Recognition of a DUF4326 domain by a helical minibinder

A surface that mixes charged and nonpolar groups poses a problem of compromise: a partner must cover the nonpolar parts without stranding polar groups away from water. The site considered here, on a DUF4326 domain-containing protein from Pteriomorphia, is such a surface. It is built largely from loops and presents lysines and arginines beside aromatic rings. The binder is a helical protein of 90 residues. Nothing here has been measured: the structures are computed, and every judgment of binding is inferred from them.

Target sequence: MAHCAPTEDNVKQIQADNEDNVKKETSTIRTQTERPRPTRVISVKKQSLNQKGYKDLQHWLTDQNNIYIGRGMTHYVPGAVGSKWKNPFQAKKYGRDKCIDMYREYIMTDTKLYDGKTLLDSIEELRSKTLGCWCNPEPCHGDVLVQMLMRSKKS

Starting binder sequence: QFSKVNVSEEDRKILKEFLEDMEELLYEGSDDEDVDYAMLRFLREIVEKNGSGKEELLAFIEVLESMIDTNDKNIDLKLSIIYMMKDMLQ

In silico complex, binder last:
Amino acid sequence: MAHCAPTEDNVKQIQADNEDNVKKETSTIRTQTERPRPTRVISVKKQSLNQKGYKDLQHWLTDQNNIYIGRGMTHYVPGAVGSKWKNPFQAKKYGRDKCIDMYREYIMTDTKLYDGKTLLDSIEELRSKTLGCWCNPEPCHGDVLVQMLMRSKKS
Amino acid sequence: QFSKVNVSEEDRKILKEFLEDMEELLYEGSDDEDVDYAMLRFLREIVEKNGSGKEELLAFIEVLESMIDTNDKNIDLKLSIIYMMKDMLQ
Repeated sequence: MAHCAPTEDNVKQIQADNEDNVKKETSTIRTQTERPRPTRVISVKKQSLNQKGYKDLQHWLTDQNNIYIGRGMTHYVPGAVGSKWKNPFQAKKYGRDKCIDMYREYIMTDTKLYDGKTLLDSIEELRSKTLGCWCNPEPCHGDVLVQMLMRSKKS
Repeated sequence: QFSKVNVSEEDRKILKEFLEDMEELLYEGSDDEDVDYAMLRFLREIVEKNGSGKEELLAFIEVLESMIDTNDKNIDLKLSIIYMMKDMLQ
């Protein structure tokens, strides 16, 4: 039994479905392209944005699917307005790993209202969005937000 | 130690804020060459507008700029320079 892999099924399917092959493959492609995009984190460092075809942060922000999640840095970077999604815990004070752990609890429990909703109640606005921070690809608070959305299944 | 810099209270607060931002970016691993240059340029502009007594502060800015230009990633040295600059702005 030199070849246990069933390559014969592929040949038979191709021969039997000459006219329907294009439609079947097209239908499969359409189904895959209709899947919701996962929320993701990217780096907003200029070199990273340039590699993605964006001139700078302001250009990146013209797309409504792109959300800055960092602290206010407008003195240095046009458009880096402080986000309600920023991590308020300083890495200098607590270390990176602890800041991320503290951020997780903070998002789940903070009672401050932004436009009448807590951060936890607002998290669905981030679904399918691209989140921009300075620390990516290093672990950061953006990873917490993605993880929380992954646990909250889309209906 | 180092001479006090003679700046307005408003400029002192802004300079300290920028230095604290640079420090936090280093601890986060979020530092970026283009952001660092923008920060240092803005710091220099504020410092150069003010009166005398700023030569040591400008020298520290020049060292930080040189470290970027030479791709010197000595984080401990950068933090030491930032601490000394913050001390001059007490």

At the outset, the binder's first helix offers acidic side chains to target R71 and K92, the following loop runs past target K45 and W134, and the second helix meets target H75 and Y76. Each candidate is made from the baseline, the best design so far, and compared with it. All substitutions are in the binder.

Candidate 1. Of the starting design and the L25W, D31I variant, the better predicted binder is the variant. Binder L25 rests against target M73, whereas the broader indole of W25 reaches target W134 as well. I31 only grazes target K45, to which the backbone of D31 was hydrogen bonded, and contacts with target C135 and K46 lapse. Wider nonpolar coverage plausibly outweighs these losses, although neither substitution is tested alone. Both enter the baseline.

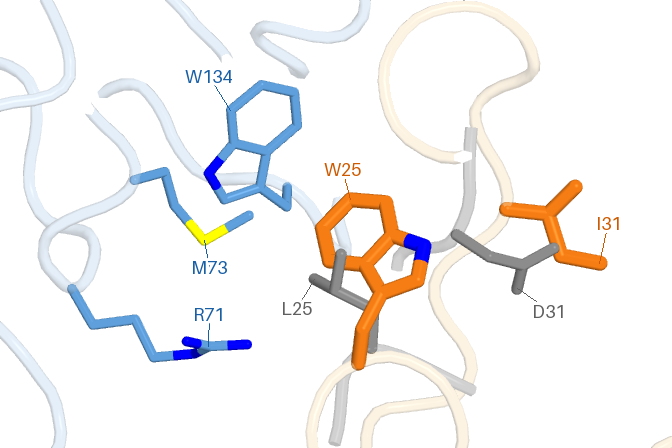
L25W and D31I near target R71, M73 and W134, with old side chains in gray, new ones in orange and target residues in blue. Throughout, dashed lines are the polar contacts of just the one model drawn; some don't hold up in repeat predictions, and the text doesn't count them.

Candidate 2. Per the model, F18E, E28D and D32T together probably lower affinity sharply. No reliable complex is obtained, so only the old contacts offer clues. Binder F18 lies against target H75 and Y76, E28 forms a salt bridge with target R71, and D32 leans on target K45. A carboxylate may suit the rings poorly, and aspartate may be too short for the bridge. The baseline stands.

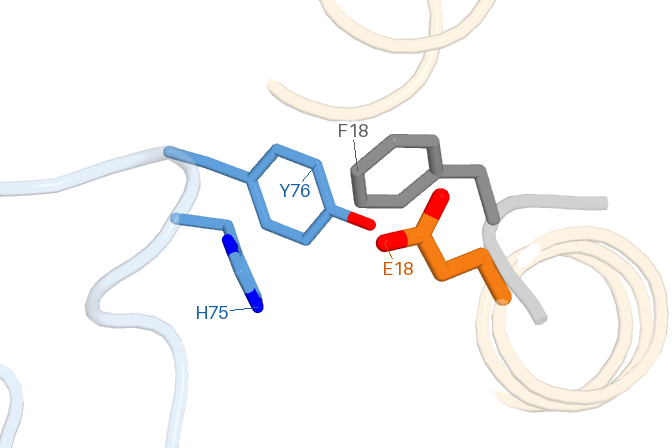
F18E beside target H75 and Y76, with the variant laid onto the earlier design's pose.

Candidate 3. If D21Y and F42S are made, the binder is expected to bind much worse. The model again cannot place it with certainty. In the baseline, binder D21 pairs with target R71 and hydrogen bonds to target Y76, while F42 covers target H75 and Y76. Tyrosine cannot supply the charge, nor serine the bulk, and this candidate does not separate the two effects. It is set aside.

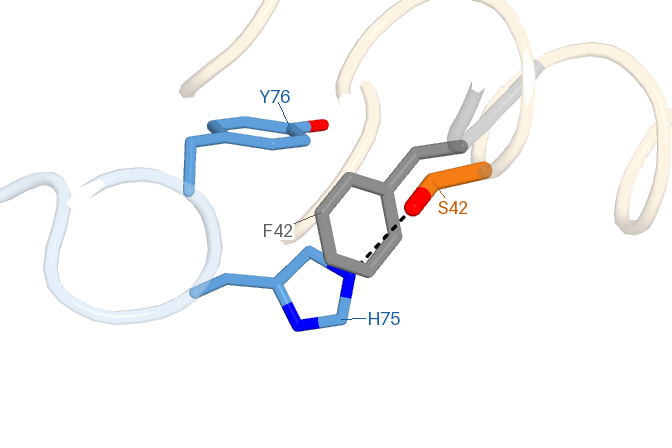
F42S beside target H75 and Y76.

Candidate 4. The E24N, I31V variant is predicted to bind far less strongly. Binder E24 lies along target Q90 and A91 and hydrogen bonds to the target backbone at A91 and K92. Shorter and neutral, N24 merely brushes target Q90 and K92. Since V31 meets target K45 as faintly as I31 does, the lost hydrogen bonds are the likelier cause. Neither substitution is kept.

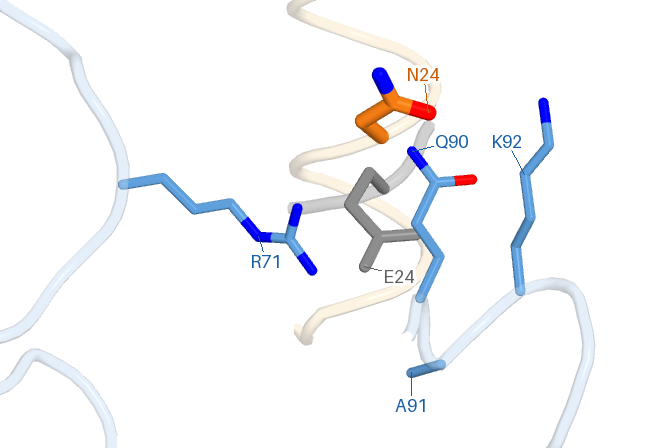
E24N among target R71, Q90, A91 and K92.

Candidate 5. The E24W, S30T form is modelled to grip the target less tightly. Binder W24 spreads over target R71, P88, F89 and Q90, but gives up the hydrogen bonds to the target backbone, and the bridge from binder E28 to target R71 also disappears. T30, like S30, stays marginal. Added surface apparently does not repay the lost polar interactions, and the baseline is unchanged.

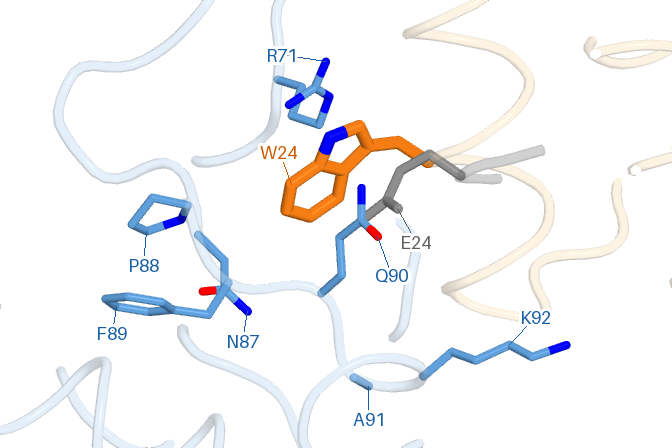
E24W beside target R71 and the stretch from N87 to K92.

Candidate 6. Of the baseline and the V35D, F42M variant, the better predicted binder is the baseline, by a wide margin. The variant finds no dependable placement. Binder V35 sits against target W134, where a carboxylate would probably shed water without gaining a countercharge. Methionine also replaces the ring facing target H75 and Y76, so the loss cannot be assigned to one position.

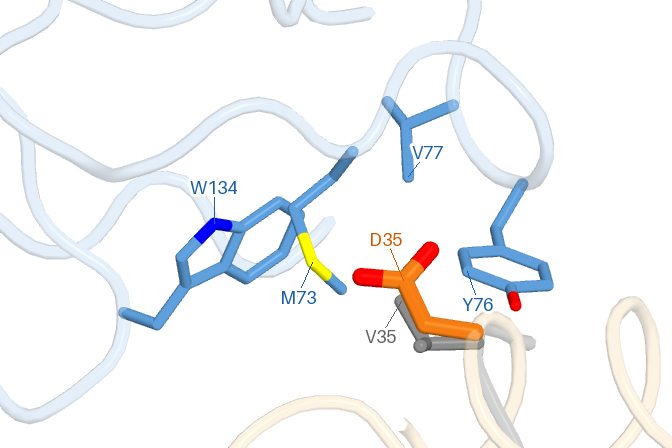
V35D near target M73, Y76, V77 and W134, with the variant laid onto the earlier design's pose.

Candidate 7. According to the model, F18R, R41K and F42S together probably boost affinity. Binder R18 retains phenylalanine's contact with target H75 and Y76 and adds a hydrogen bond to H75; arginine can both lie flat against a ring and donate hydrogen bonds. S42 keeps contact with target Y76 but not H75, and neither side chain at binder position 41 engages the target consistently. The new hydrogen bond is a plausible source of the gain, and all three substitutions are carried forward. That F42S is tolerated here points to D21Y as the greater liability in candidate 3.

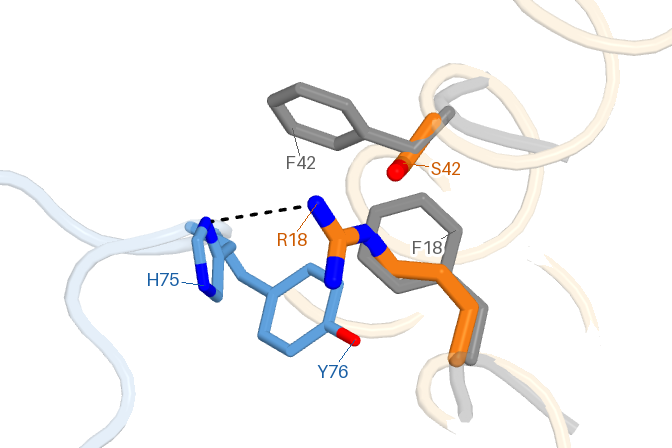
F18R and F42S beside target H75 and Y76.

Candidate 8. With R18Y, E20Q and Y27T, the binder is expected to bind much worse. Binder Y18 still touches target H75, but loses the hydrogen bond and the contact with target Y76. Neutral Q20 forfeits a salt bridge to target K92, and the small T27 reaches K92 but no longer target A91. Binder E24 also loses its hydrogen bond to the backbone of A91. With so much of the first helix loosened at once, no single cause stands out. The baseline remains.

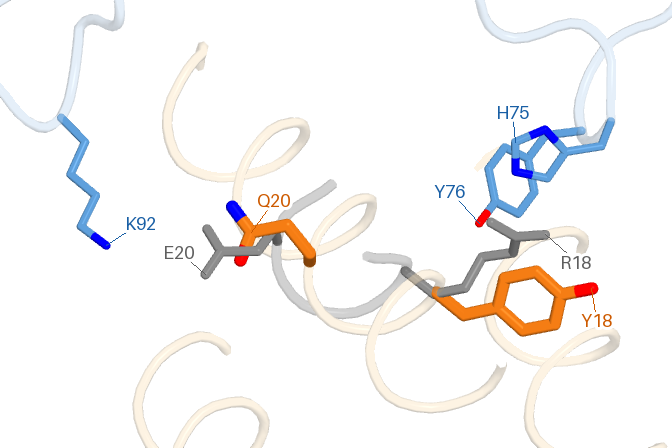
R18Y and E20Q with target H75, Y76 and K92.

Candidate 9. The E24D, Y27W variant probably binds less strongly, by prediction. Binder W27 meets target A91 and K92 just as tyrosine does. D24 keeps the negative charge, but forms a salt bridge with target K92 in place of the hydrogen bonds to the target backbone. This suggests that charge is insufficient at this position and that glutamate's extra methylene provides necessary reach. The pair is not retained.

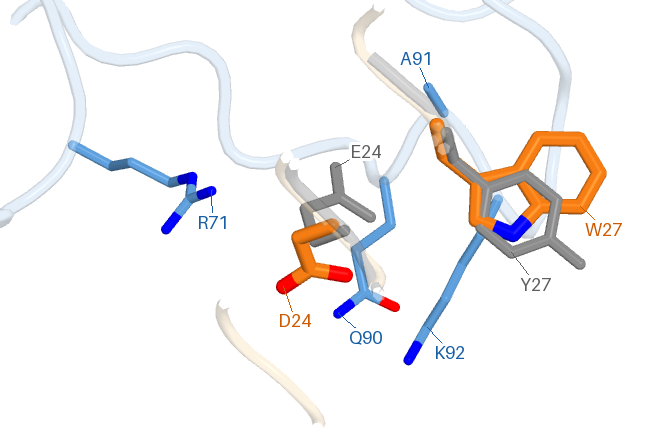
E24D and Y27W among target R71, Q90, A91 and K92.

Candidate 10. The E23V, E28G form has a weaker computed grip on the target. Binder V23 still leans on target K92 but cannot pair with its charge. G28 loses the salt bridge to target R71 and the hydrogen bond from its own backbone to target R96. Removing acids from beside basic partners is a likely cost, and glycine may also loosen the helix. The baseline is kept.

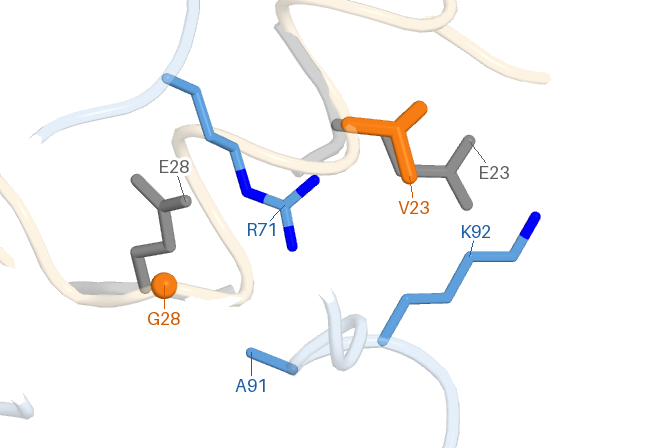
E28G and E23V with target R71, A91 and K92.

Candidate 11. Of the baseline and the M22L, S42L variant, the model favors the variant. Binder L22 settles against target Y76, which methionine does not consistently reach, while L42 touches that ring more lightly than serine did. The neighbors adjust: Y76 trades its hydrogen bond with binder D21 for one with the backbone of binder R18, the backbone of D21 bonds to target R71, and binder W25 extends to target V77. A better seat for the tyrosine may explain the gain, though the two leucines cannot be credited separately. Both join the baseline.

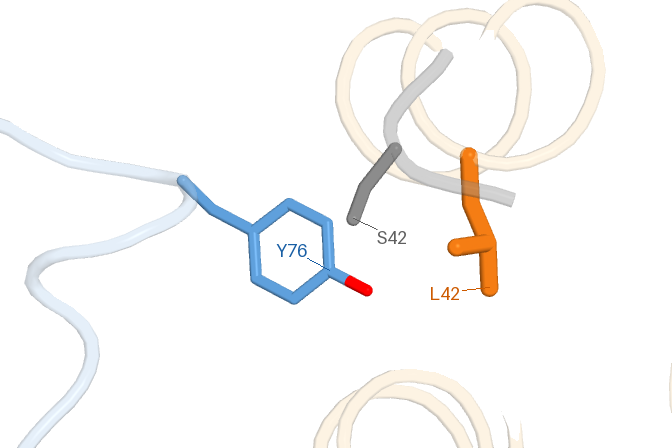
S42L beside target Y76.

Candidate 12. Per the model, S30G, A38G and E56V probably lower affinity greatly. Binder G38 lacks the methyl group that met target Y76, G30 loses serine's faint contacts, and position 56 is outside the interface. Y76 returns to binder D21 and leaves L22, while binder W25 parts from target V77. Even a small side chain may therefore help to seat the ring, although added flexibility could also contribute. None is adopted.

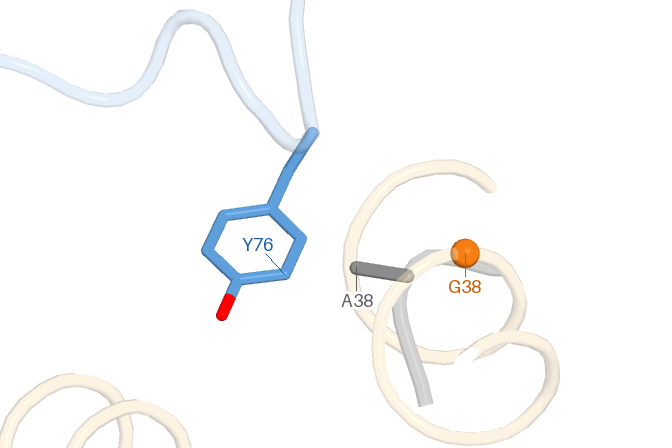
A38G beside target Y76.

Candidate 13. If E24V and S30Y are made, predicted binding is much worse. Binder V24 touches only target Q90, and its side chain cannot hydrogen bond to the target backbone. Y30 gains contact with target W134 and C135, but the binder shifts and its D21 loses the salt bridge to target R71. The missing carboxylate, the bulkier loop or both may displace it. The baseline holds.

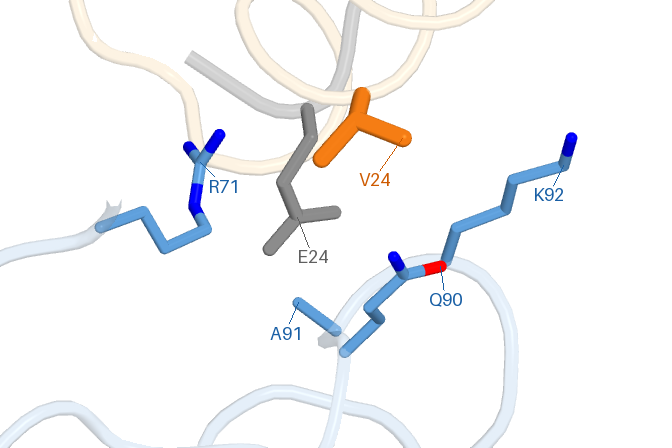
E24V among target R71, Q90, A91 and K92.

Candidate 14. The E56V, F60M variant is predicted to bind less strongly. Both positions lie in the binder's third helix and make no lasting contact with the target before or after, so the interface does not explain the result. An effect on the binder's own fold is possible. The variant is discarded.

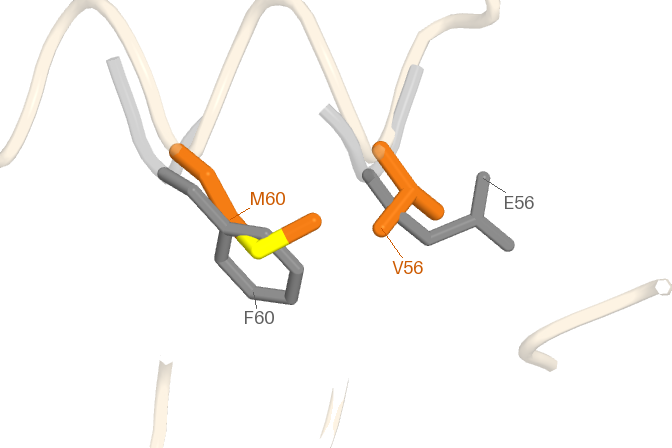
E56V and F60M, with no target residue close enough to be drawn.

Candidate 15. The L22A, E28L form is modelled to grip far less tightly. It yields no trustworthy arrangement of the complex. Alanine would shorten the side chain supporting target Y76, and leucine would remove the charge paired with target R71. Either could matter, and the baseline keeps L22 and E28.

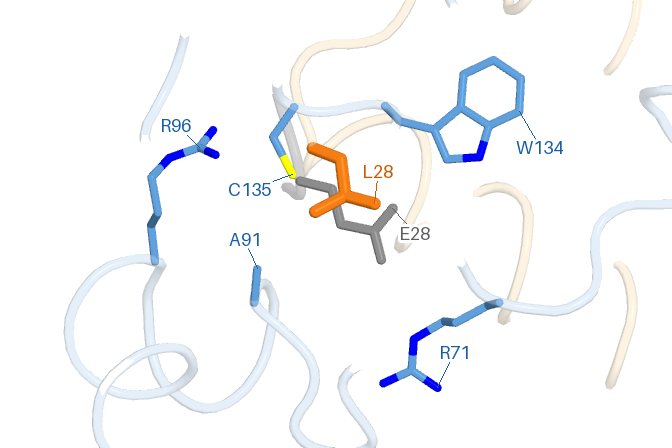
E28L among target R71, A91, R96, W134 and C135.

Candidate 16. Of the baseline and the L19A, S30G, A38G variant, the baseline is much the better predicted binder. Binder A19 loses leucine's slight contact with target Y76, G38 only skims that ring, and G30 disengages. Y76 again leaves binder L22 for D21. The resemblance to candidate 12 implicates the shared glycines, without distinguishing between them.

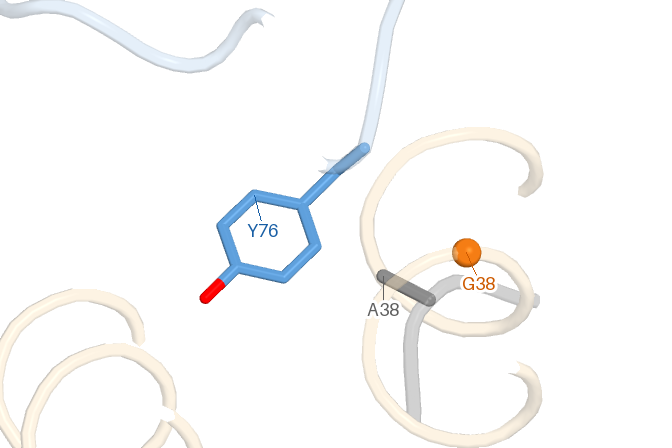
A38G next to target Y76.

Candidate 17. In the model, R18P and D32F probably lower affinity. Binder P18 touches target H75 and Y76 and keeps the backbone hydrogen bond to Y76, but cannot donate one to H75, and proline may strain the helix. F32 abandons aspartate's contact with target K45. Both lose a polar interaction or partner, which may account for the decline, and neither is kept.

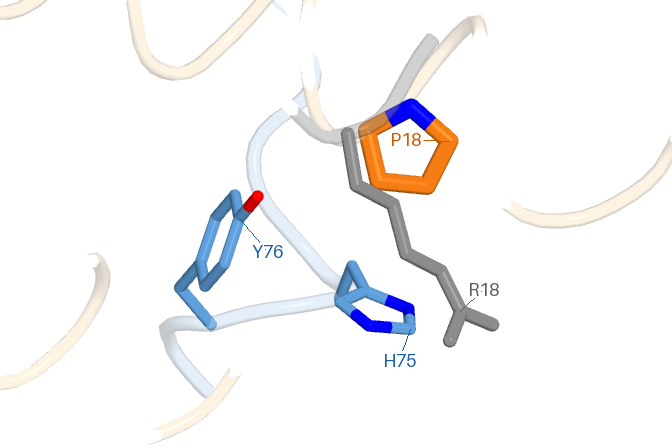
R18P beside target H75 and Y76.

The best design overall is candidate 11, which carries F18R, M22L, L25W, D31I, R41K and F42L. It is predicted to bind far better than the starting design, with a confidently modelled interface.

Final binder sequence: QFSKVNVSEEDRKILKERLEDLEEWLYEGSIDEDVDYAMLKLLREIVEKNGSGKEELLAFIEVLESMIDTNDKNIDLKLSIIYMMKDMLQ

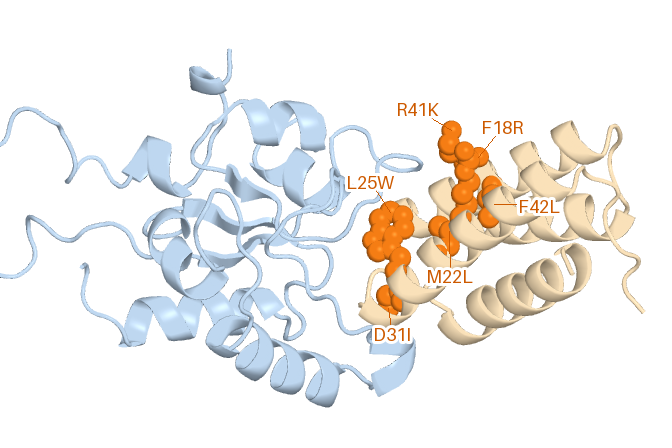
The final complex, with the target in pale blue, the binder in pale orange and side chains that differ from the start as orange spheres.

For this target, the predictions favor a first helix that combines precisely placed acids with nonpolar cover. Binder E24 has the most consistent support: its carboxylate reaches the target backbone at A91 and K92, and every candidate bearing asparagine, aspartate, valine or tryptophan there fares worse. Binder D21 and E28 pair with target R71, while E20 and E23 pair with target K92, beside the aromatic cover of binder Y27.

On the nonpolar side, the favored design uses a large ring at binder position 25 to span target M73, V77 and W134, and sets L22 and A38 against target Y76. Position 18 appears best served by arginine, which both touches and hydrogen bonds to target H75. Binder K41 and E45 also meet that histidine, and binder D32 and D34 lie against target K45. Position 42 does not need an aromatic ring.

The predictions argue against shortening or neutralizing the acids, placing carboxylates at binder positions 18 or 35, introducing glycines at 30 and 38 together, and gaining surface at the expense of hydrogen bonds. Because every candidate combines substitutions, these preferences remain inferences about computed binding.